Researcher: The target is AAEL001025-PA, from Endopterygota, possibly a single domain of it: MLDHKKCEAASQILNKAEPLFITRSEAFKFAVGDTIALPCEVSSPGSYMLAWKRGIAILTAGSTKVTPDPRVRLVNGYTLQILDASQQDAGDYICQMATMNPREITHHVEILAYNK

The starting design is a 93-residue minibinder: GFTEDDLAAFHRIIVRANLANRRLLAKPDPDLDEVRRALQGFLEEFERKLAEAFEKNGIDDPELFEREMDKMRQFLFILMQTAEAEKRRLDNQ

Backbone model:
Amino acid sequence: MLDHKKCEAASQILNKAEPLFITRSEAFKFAVGDTIALPCEVSSPGSYMLAWKRGIAILTAGSTKVTPDPRVRLVNGYTLQILDASQQDAGDYICQMATMNPREITHHVEILAYNK
Amino acid sequence: GFTEDDLAAFHRIIVRANLANRRLLAKPDPDLDEVRRALQGFLEEFERKLAEAFEKNGIDDPELFEREMDKMRQFLFILMQTAEAEKRRLDNQ
Repeated sequence: MLDHKKCEAASQILNKAEPLFITRSEAFKFAVGDTIALPCEVSSPGSYMLAWKRGIAILTAGSTKVTPDPRVRLVNGYTLQILDASQQDAGDYICQMATMNPREITHHVEILAYNK
Repeated sequence: GFTEDDLAAFHRIIVRANLANRRLLAKPDPDLDEVRRALQGFLEEFERKLAEAFEKNGIDDPELFEREMDKMRQFLFILMQTAEAEKRRLDNQ
């Protein structure tokens, strides 16, 4: 029957298709000294690499930390953490897939100063 | 499997490629052909080091070799896309 073959073909196409971001771009607020945590979840990553970027600086590539900044790590898959946040950490962070037509989400980070 | 020295050598190539990309893009008018040539050079260096590590450690696993090469190609592709996007940004200023 054509309808069950159509279902199976659609499932096979989805399994071969480029992953889709589950996480949406968001704005986050952290205080100085906080641990920044930025999620990046994708449907079925397969063999496609995810990378975290800040401007032209690559922070992580796949599971590998590329930045020399010792505060940067990945947790629970591809959640980007930056320990001991400072004002210089404010700005846009991009999570990008290594696809031919680049797909990405952007998180905007604000750092709130606290008076001691 | 791979020795600690092998893993460190692979990681150094990745870090050097990232730094080279950043340095080339820091120029006032970055040359994407220069970036492309540099990244191709890092790909060739990685392939040589990977092949040496496979031979040294007696690894006979072509699927593993291709998986490791694919990871490096994807990383260098991200660097190239980053360079292209930065050049477009600078040209729109």

Where do they meet?

Modeller: Binder helix 1 lies against target I56, A57, I58, K65 and V66. Helix 3 covers the target's S47 to M49 loop, strand residues including A51, K53 and Q96, and the loop from A98 to P102. All structures and binding effects here come from computation, with nothing measured. Each trial is compared with the parent, the best design so far.

Researcher: What does F46->Y do in binder helix 2?

Modeller: It is predicted to leave binding about the same. Neither ring makes steady contact with the target, so the added hydroxyl has no partner there. The parent keeps F46.

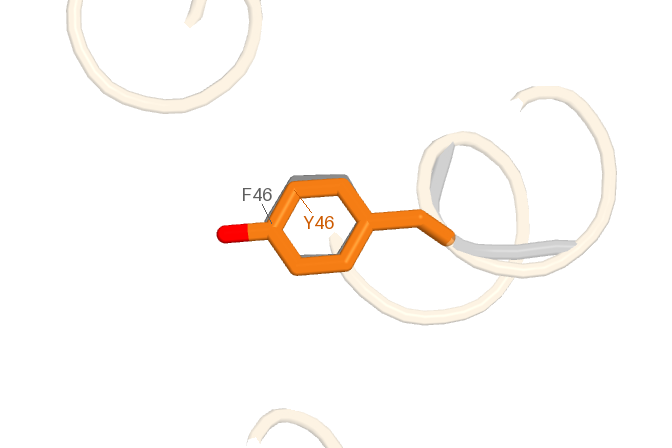
F46->Y with the old binder laid onto the new pose, old side chain gray and new orange; target residues, blue in close-ups, are too distant to appear. Dashes in these pictures mark polar contacts in a single prediction; only those that persist from model to model count as bonds in the text.

Researcher: And Q74->L, in helix 3?

Modeller: That is predicted to weaken binding greatly. Glutamine hydrogen-bonds to the backbone of target S47 and M49 and rests against Y48, M49 and A98. Leucine retains only the M49 contact, and binder F77 leaves the target's A98 to M100 loop. Despite new contacts at target V66, a hydrocarbon side chain apparently cannot replace an amide that pairs with backbone.

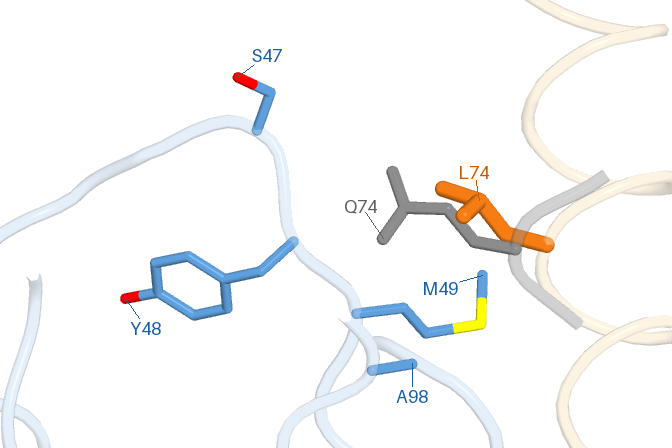
Q74->L beside target S47, Y48, M49 and A98.

Researcher: How does N21->Y fare in helix 1?

Modeller: It is predicted to improve binding. Asparagine has no lasting target contact, whereas tyrosine lies against target I56 and hydrogen-bonds to its backbone. The longer reach, with a ring for packing and a polar tip, probably outweighs the loss of binder I14's contact with target V66 and binder N18's with I58. Y21 joins the parent.

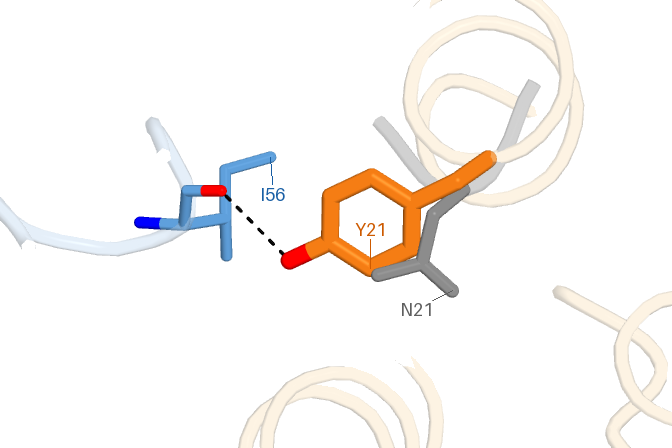
N21->Y beside target I56.

Researcher: What about H11->N, earlier in that helix?

Modeller: The swap is predicted to impair binding. Histidine hydrogen-bonds to the backbone of target K65, while asparagine only grazes T64. It can form hydrogen bonds too, but may be too short for this one. Binder Q74 also loses its bond to target S47.

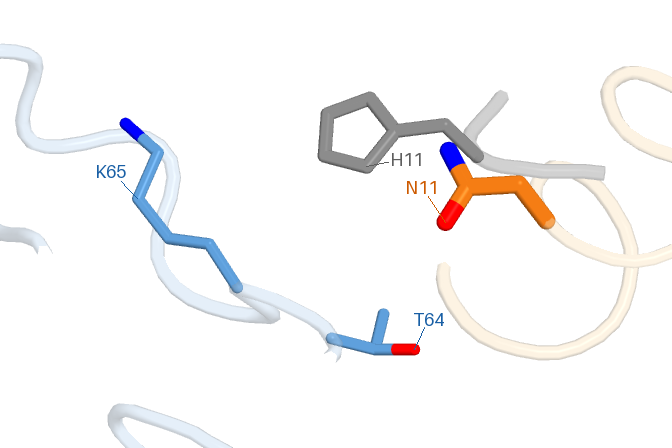
H11->N beside target T64 and K65.

Researcher: Does F75->Y in helix 3 change anything?

Modeller: It is predicted to be harmless, with no real gain. Either ring sits against target M49 and A61, suggesting that the shared aromatic surface does the work. F75 stays.

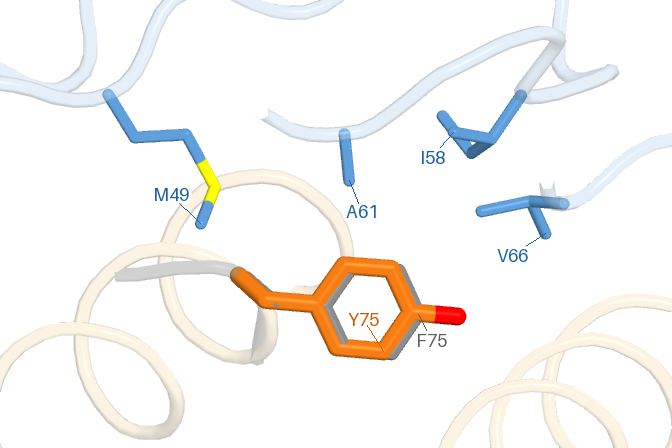
F75->Y beside target M49, I58, A61 and V66.

Researcher: What follows from I78->N, a turn further along?

Modeller: Binding is predicted to weaken sharply. Isoleucine fits against the nonpolar target residues M49, A51 and A98. Asparagine keeps A98 and hydrogen-bonds to K53, Q96 and the T99 backbone, but the pose shifts, and binder Y21 and R22 stop packing against target I56. Polar groups give up bonds to water when buried, so the new bonds may repay little of the lost hydrophobic fit.

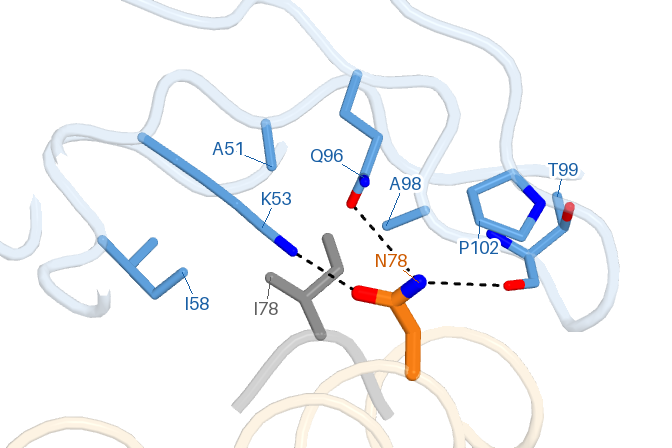
I78->N beside target A51, K53, Q96, A98 and T99.

Researcher: And K71->R, also in helix 3?

Modeller: No appreciable change in binding is predicted. Both side chains are positively charged and merely brush target M49, so the parent keeps K71.

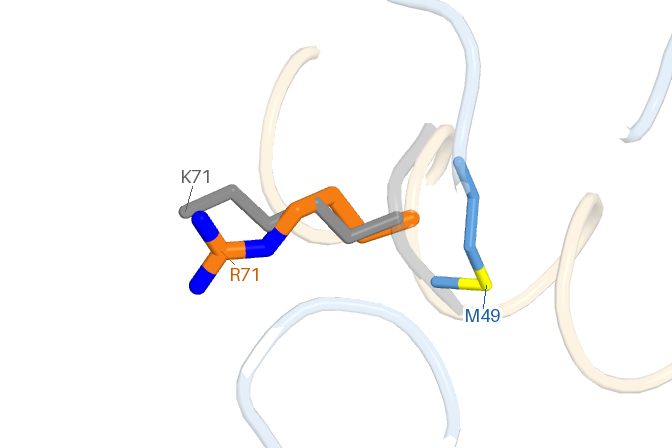
K71->R beside target M49.

Researcher: What happens with N18->I in helix 1?

Modeller: It is predicted to be very harmful. Isoleucine touches target V66 just as asparagine does, but binder R22 loses target I56 and A57, and binder Q74 loses its bond to S47. Branching near the backbone might disturb how the helix sits, though the local contact doesn't explain so large a drop.

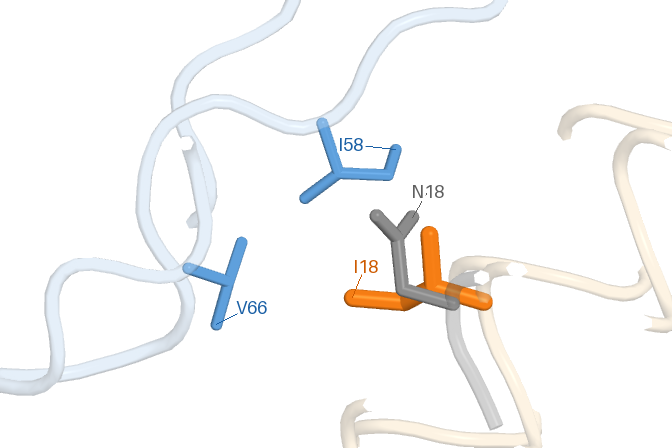
N18->I beside target I58 and V66.

Researcher: How about R22->H, on the next turn?

Modeller: Predicted binding holds about level. Histidine covers target I56 and A57 as arginine does, and binder F75 picks up V66. Packing seems to matter more here than a full positive charge. R22 remains.

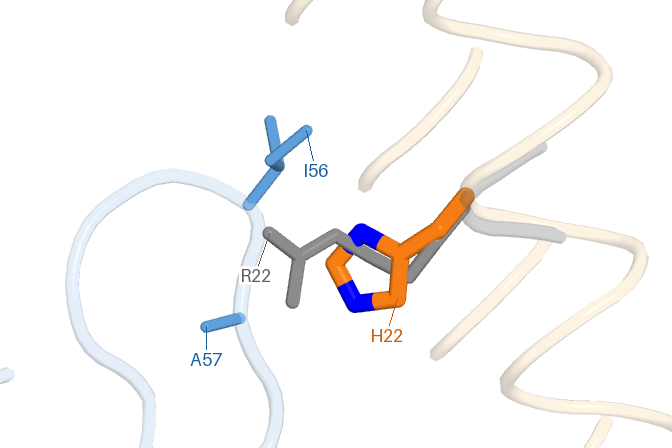
R22->H beside target I56 and A57.

Researcher: What does Q74->V do in helix 3?

Modeller: It is predicted to impair binding severely. Valine touches target A10, S11, L14 and M49, but glutamine's backbone bonds to S47 and M49 vanish, and binder F75 comes off M49. Binder N18's new bonds to target I58 and V66 don't make up for it. Leucine and valine both lack the amide, which points to its hydrogen bonding as the likely requirement.

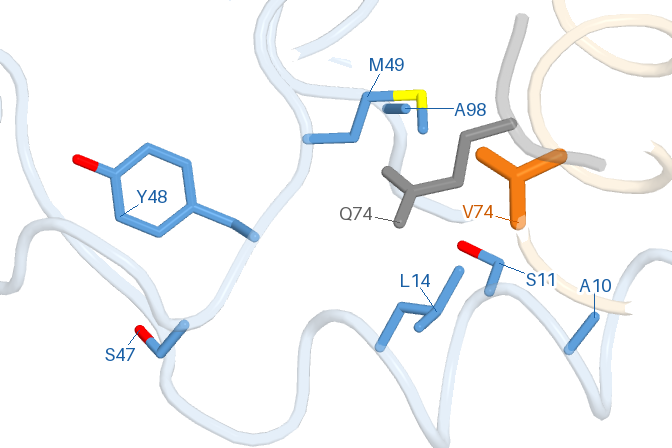
Q74->V beside target A10, S11, L14, S47 and M49.

Researcher: And F77->K, in the same helix?

Modeller: The predicted effect is about neutral. Phenylalanine rests on target A98, while lysine only skims A98 and T99, and binder Q81 gains a bond to the M100 backbone. Either the ring contributes little or that bond offsets its loss. The parent keeps F77.

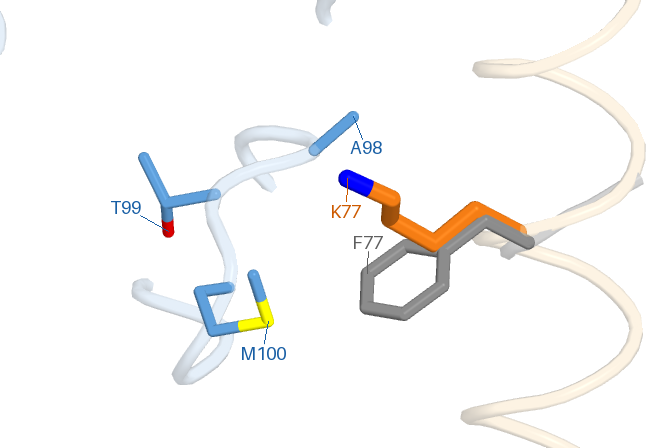
F77->K beside target A98, T99 and M100.

Researcher: What comes of I14->H in helix 1?

Modeller: That is predicted to be harmful. Isoleucine hardly reaches target T64 and V66, and histidine packs against both. However, binder N18 trades target V66 for I58, and binder Q74 loses Y48. The ring may displace its neighbours, so more contact at one position need not make a better interface.

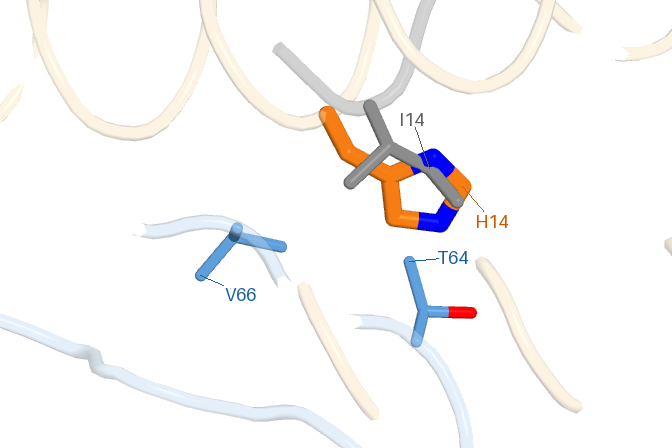
I14->H beside target T64 and V66.

Researcher: And L25->Y, further along helix 1?

Modeller: A large weakening of binding is predicted. Tyrosine touches target I56 as leucine does, but binder R22 no longer reaches it. Binder Y21, R22, T82 and E86 also surround I56 in the parent, so a larger side chain may crowd them.

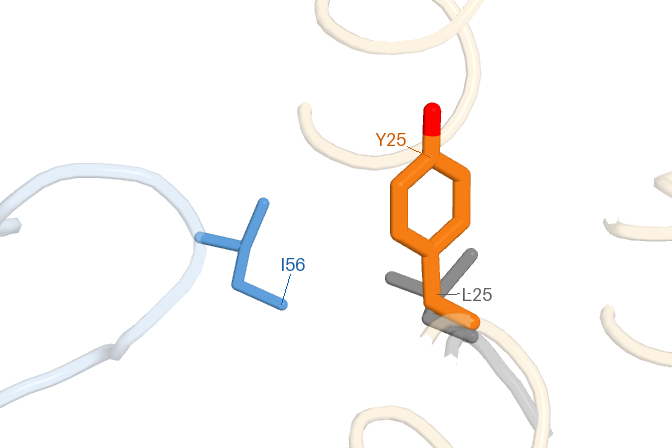
L25->Y beside target I56.

Researcher: How does Q81->N fare in helix 3?

Modeller: It is predicted to make little difference. Glutamine hydrogen-bonds to target Q96 and lies against P102, while the shorter asparagine scarcely meets either. Those contacts therefore seem dispensable, unlike the ones binder Q74 makes. Q81 is retained.

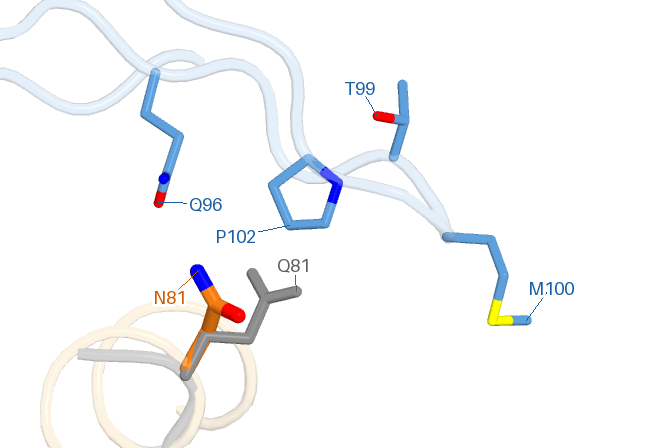
Q81->N beside target Q96, T99, M100 and P102.

Researcher: What about L25->R in helix 1?

Modeller: It is predicted to weaken binding substantially. Arginine still touches target I56, but binder Y21 and R22 lose their packing there, and R22 loses A57 too. Arginine and tyrosine are both longer and more polar than leucine, which suggests that a compact nonpolar residue suits this spot.

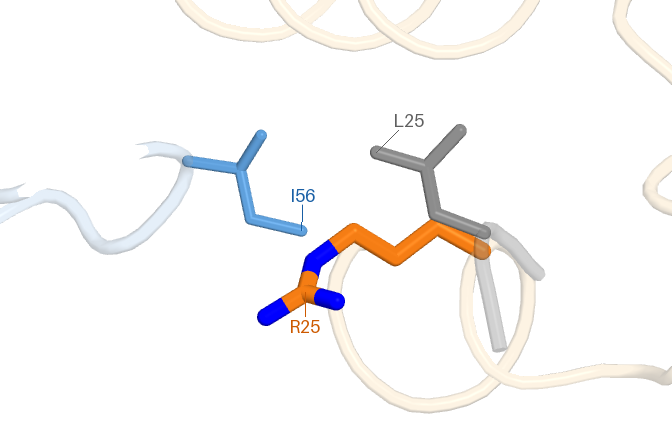
L25->R beside target I56.

Researcher: And I78->L, in helix 3?

Modeller: The swap is predicted to be strongly harmful. Leucine keeps target A51 and reaches I58, but gives up M49 and A98. Binder Q74 also loses its bond to target S47 and its contacts with Y48 and A98. Leucine and isoleucine differ only in branching, so this position appears to need a particular shape as well as hydrophobicity.

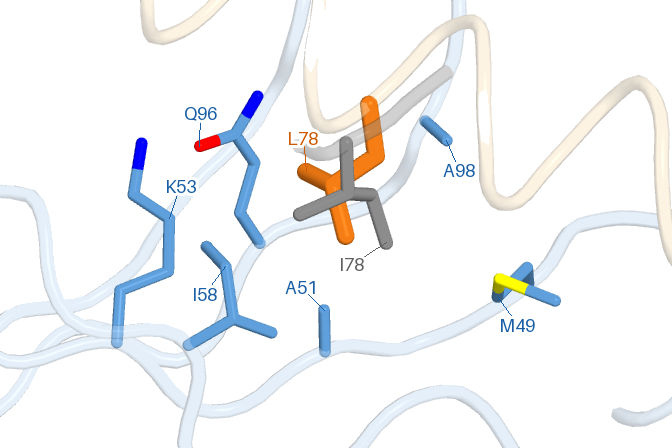
I78->L beside target M49, A51, I58 and A98.

Researcher: What does N18->H do in helix 1?

Modeller: It is predicted to strengthen binding. Asparagine packs only against target V66; histidine keeps that, spreads onto A57 and I58, and hydrogen-bonds to the I58 backbone. A flat ring with polar nitrogens plausibly suits this mix of nonpolar side chains and exposed backbone, where isoleucine could offer only packing. H18 is carried forward.

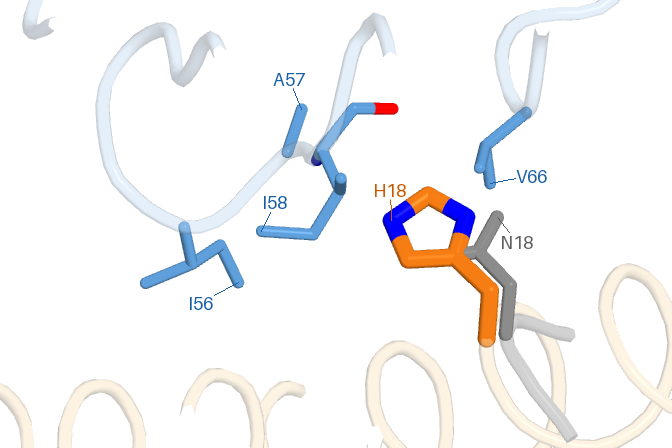
N18->H beside target I56, A57, I58 and V66.

Researcher: And D70->L, in helix 3?

Modeller: Binding is predicted to stay much as it is. Aspartate and leucine alike make only glancing contact with target S47, so the charge seems unimportant. Binder F77 loses target A98 at no evident cost. D70 stays.

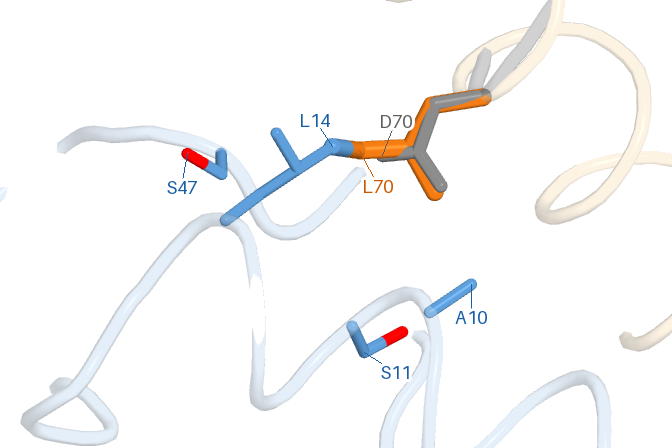
D70->L with the old binder laid onto the new pose, beside target A10, S11, L14 and S47.

Researcher: Which design comes out best overall?

Modeller: The one carrying N21->Y and N18->H. It is predicted to bind better than the start, and its modelled interface is confident: GFTEDDLAAFHRIIVRAHLAYRRLLAKPDPDLDEVRRALQGFLEEFERKLAEAFEKNGIDDPELFEREMDKMRQFLFILMQTAEAEKRRLDNQ

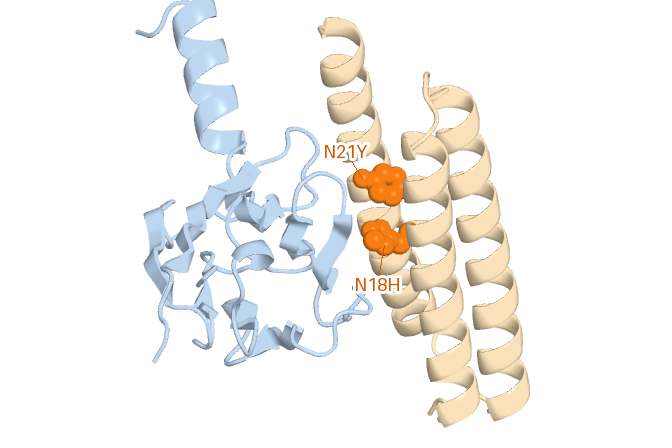
The final complex, target pale blue and binder pale orange, with the side chains changed from the start as orange spheres.

Researcher: So what does this target want from a binder?

Modeller: The predictions favor side chains that cover its nonpolar patches and hydrogen-bond to the backbone alongside. On binder helix 1, that means H11 reaching target K65, H18 against A57, I58 and V66, and Y21 on I56, with a compact L25 beside it. On helix 3, they favor Q74's amide at the target's S47 to M49 loop and I78's shape against M49, A51 and A98. Binder positions 22 and 75 accept other side chains that preserve their packing, and 46, 70, 71, 77 and 81 each tolerate the swap tried.

They disfavor nonpolar replacements at binder 74, asparagine or leucine at 78, asparagine at 11, histidine at 14, isoleucine at 18, and long, more polar residues at 25. New contacts tend to help only when the binder's hold on target I56 and the S47 to M49 loop is preserved.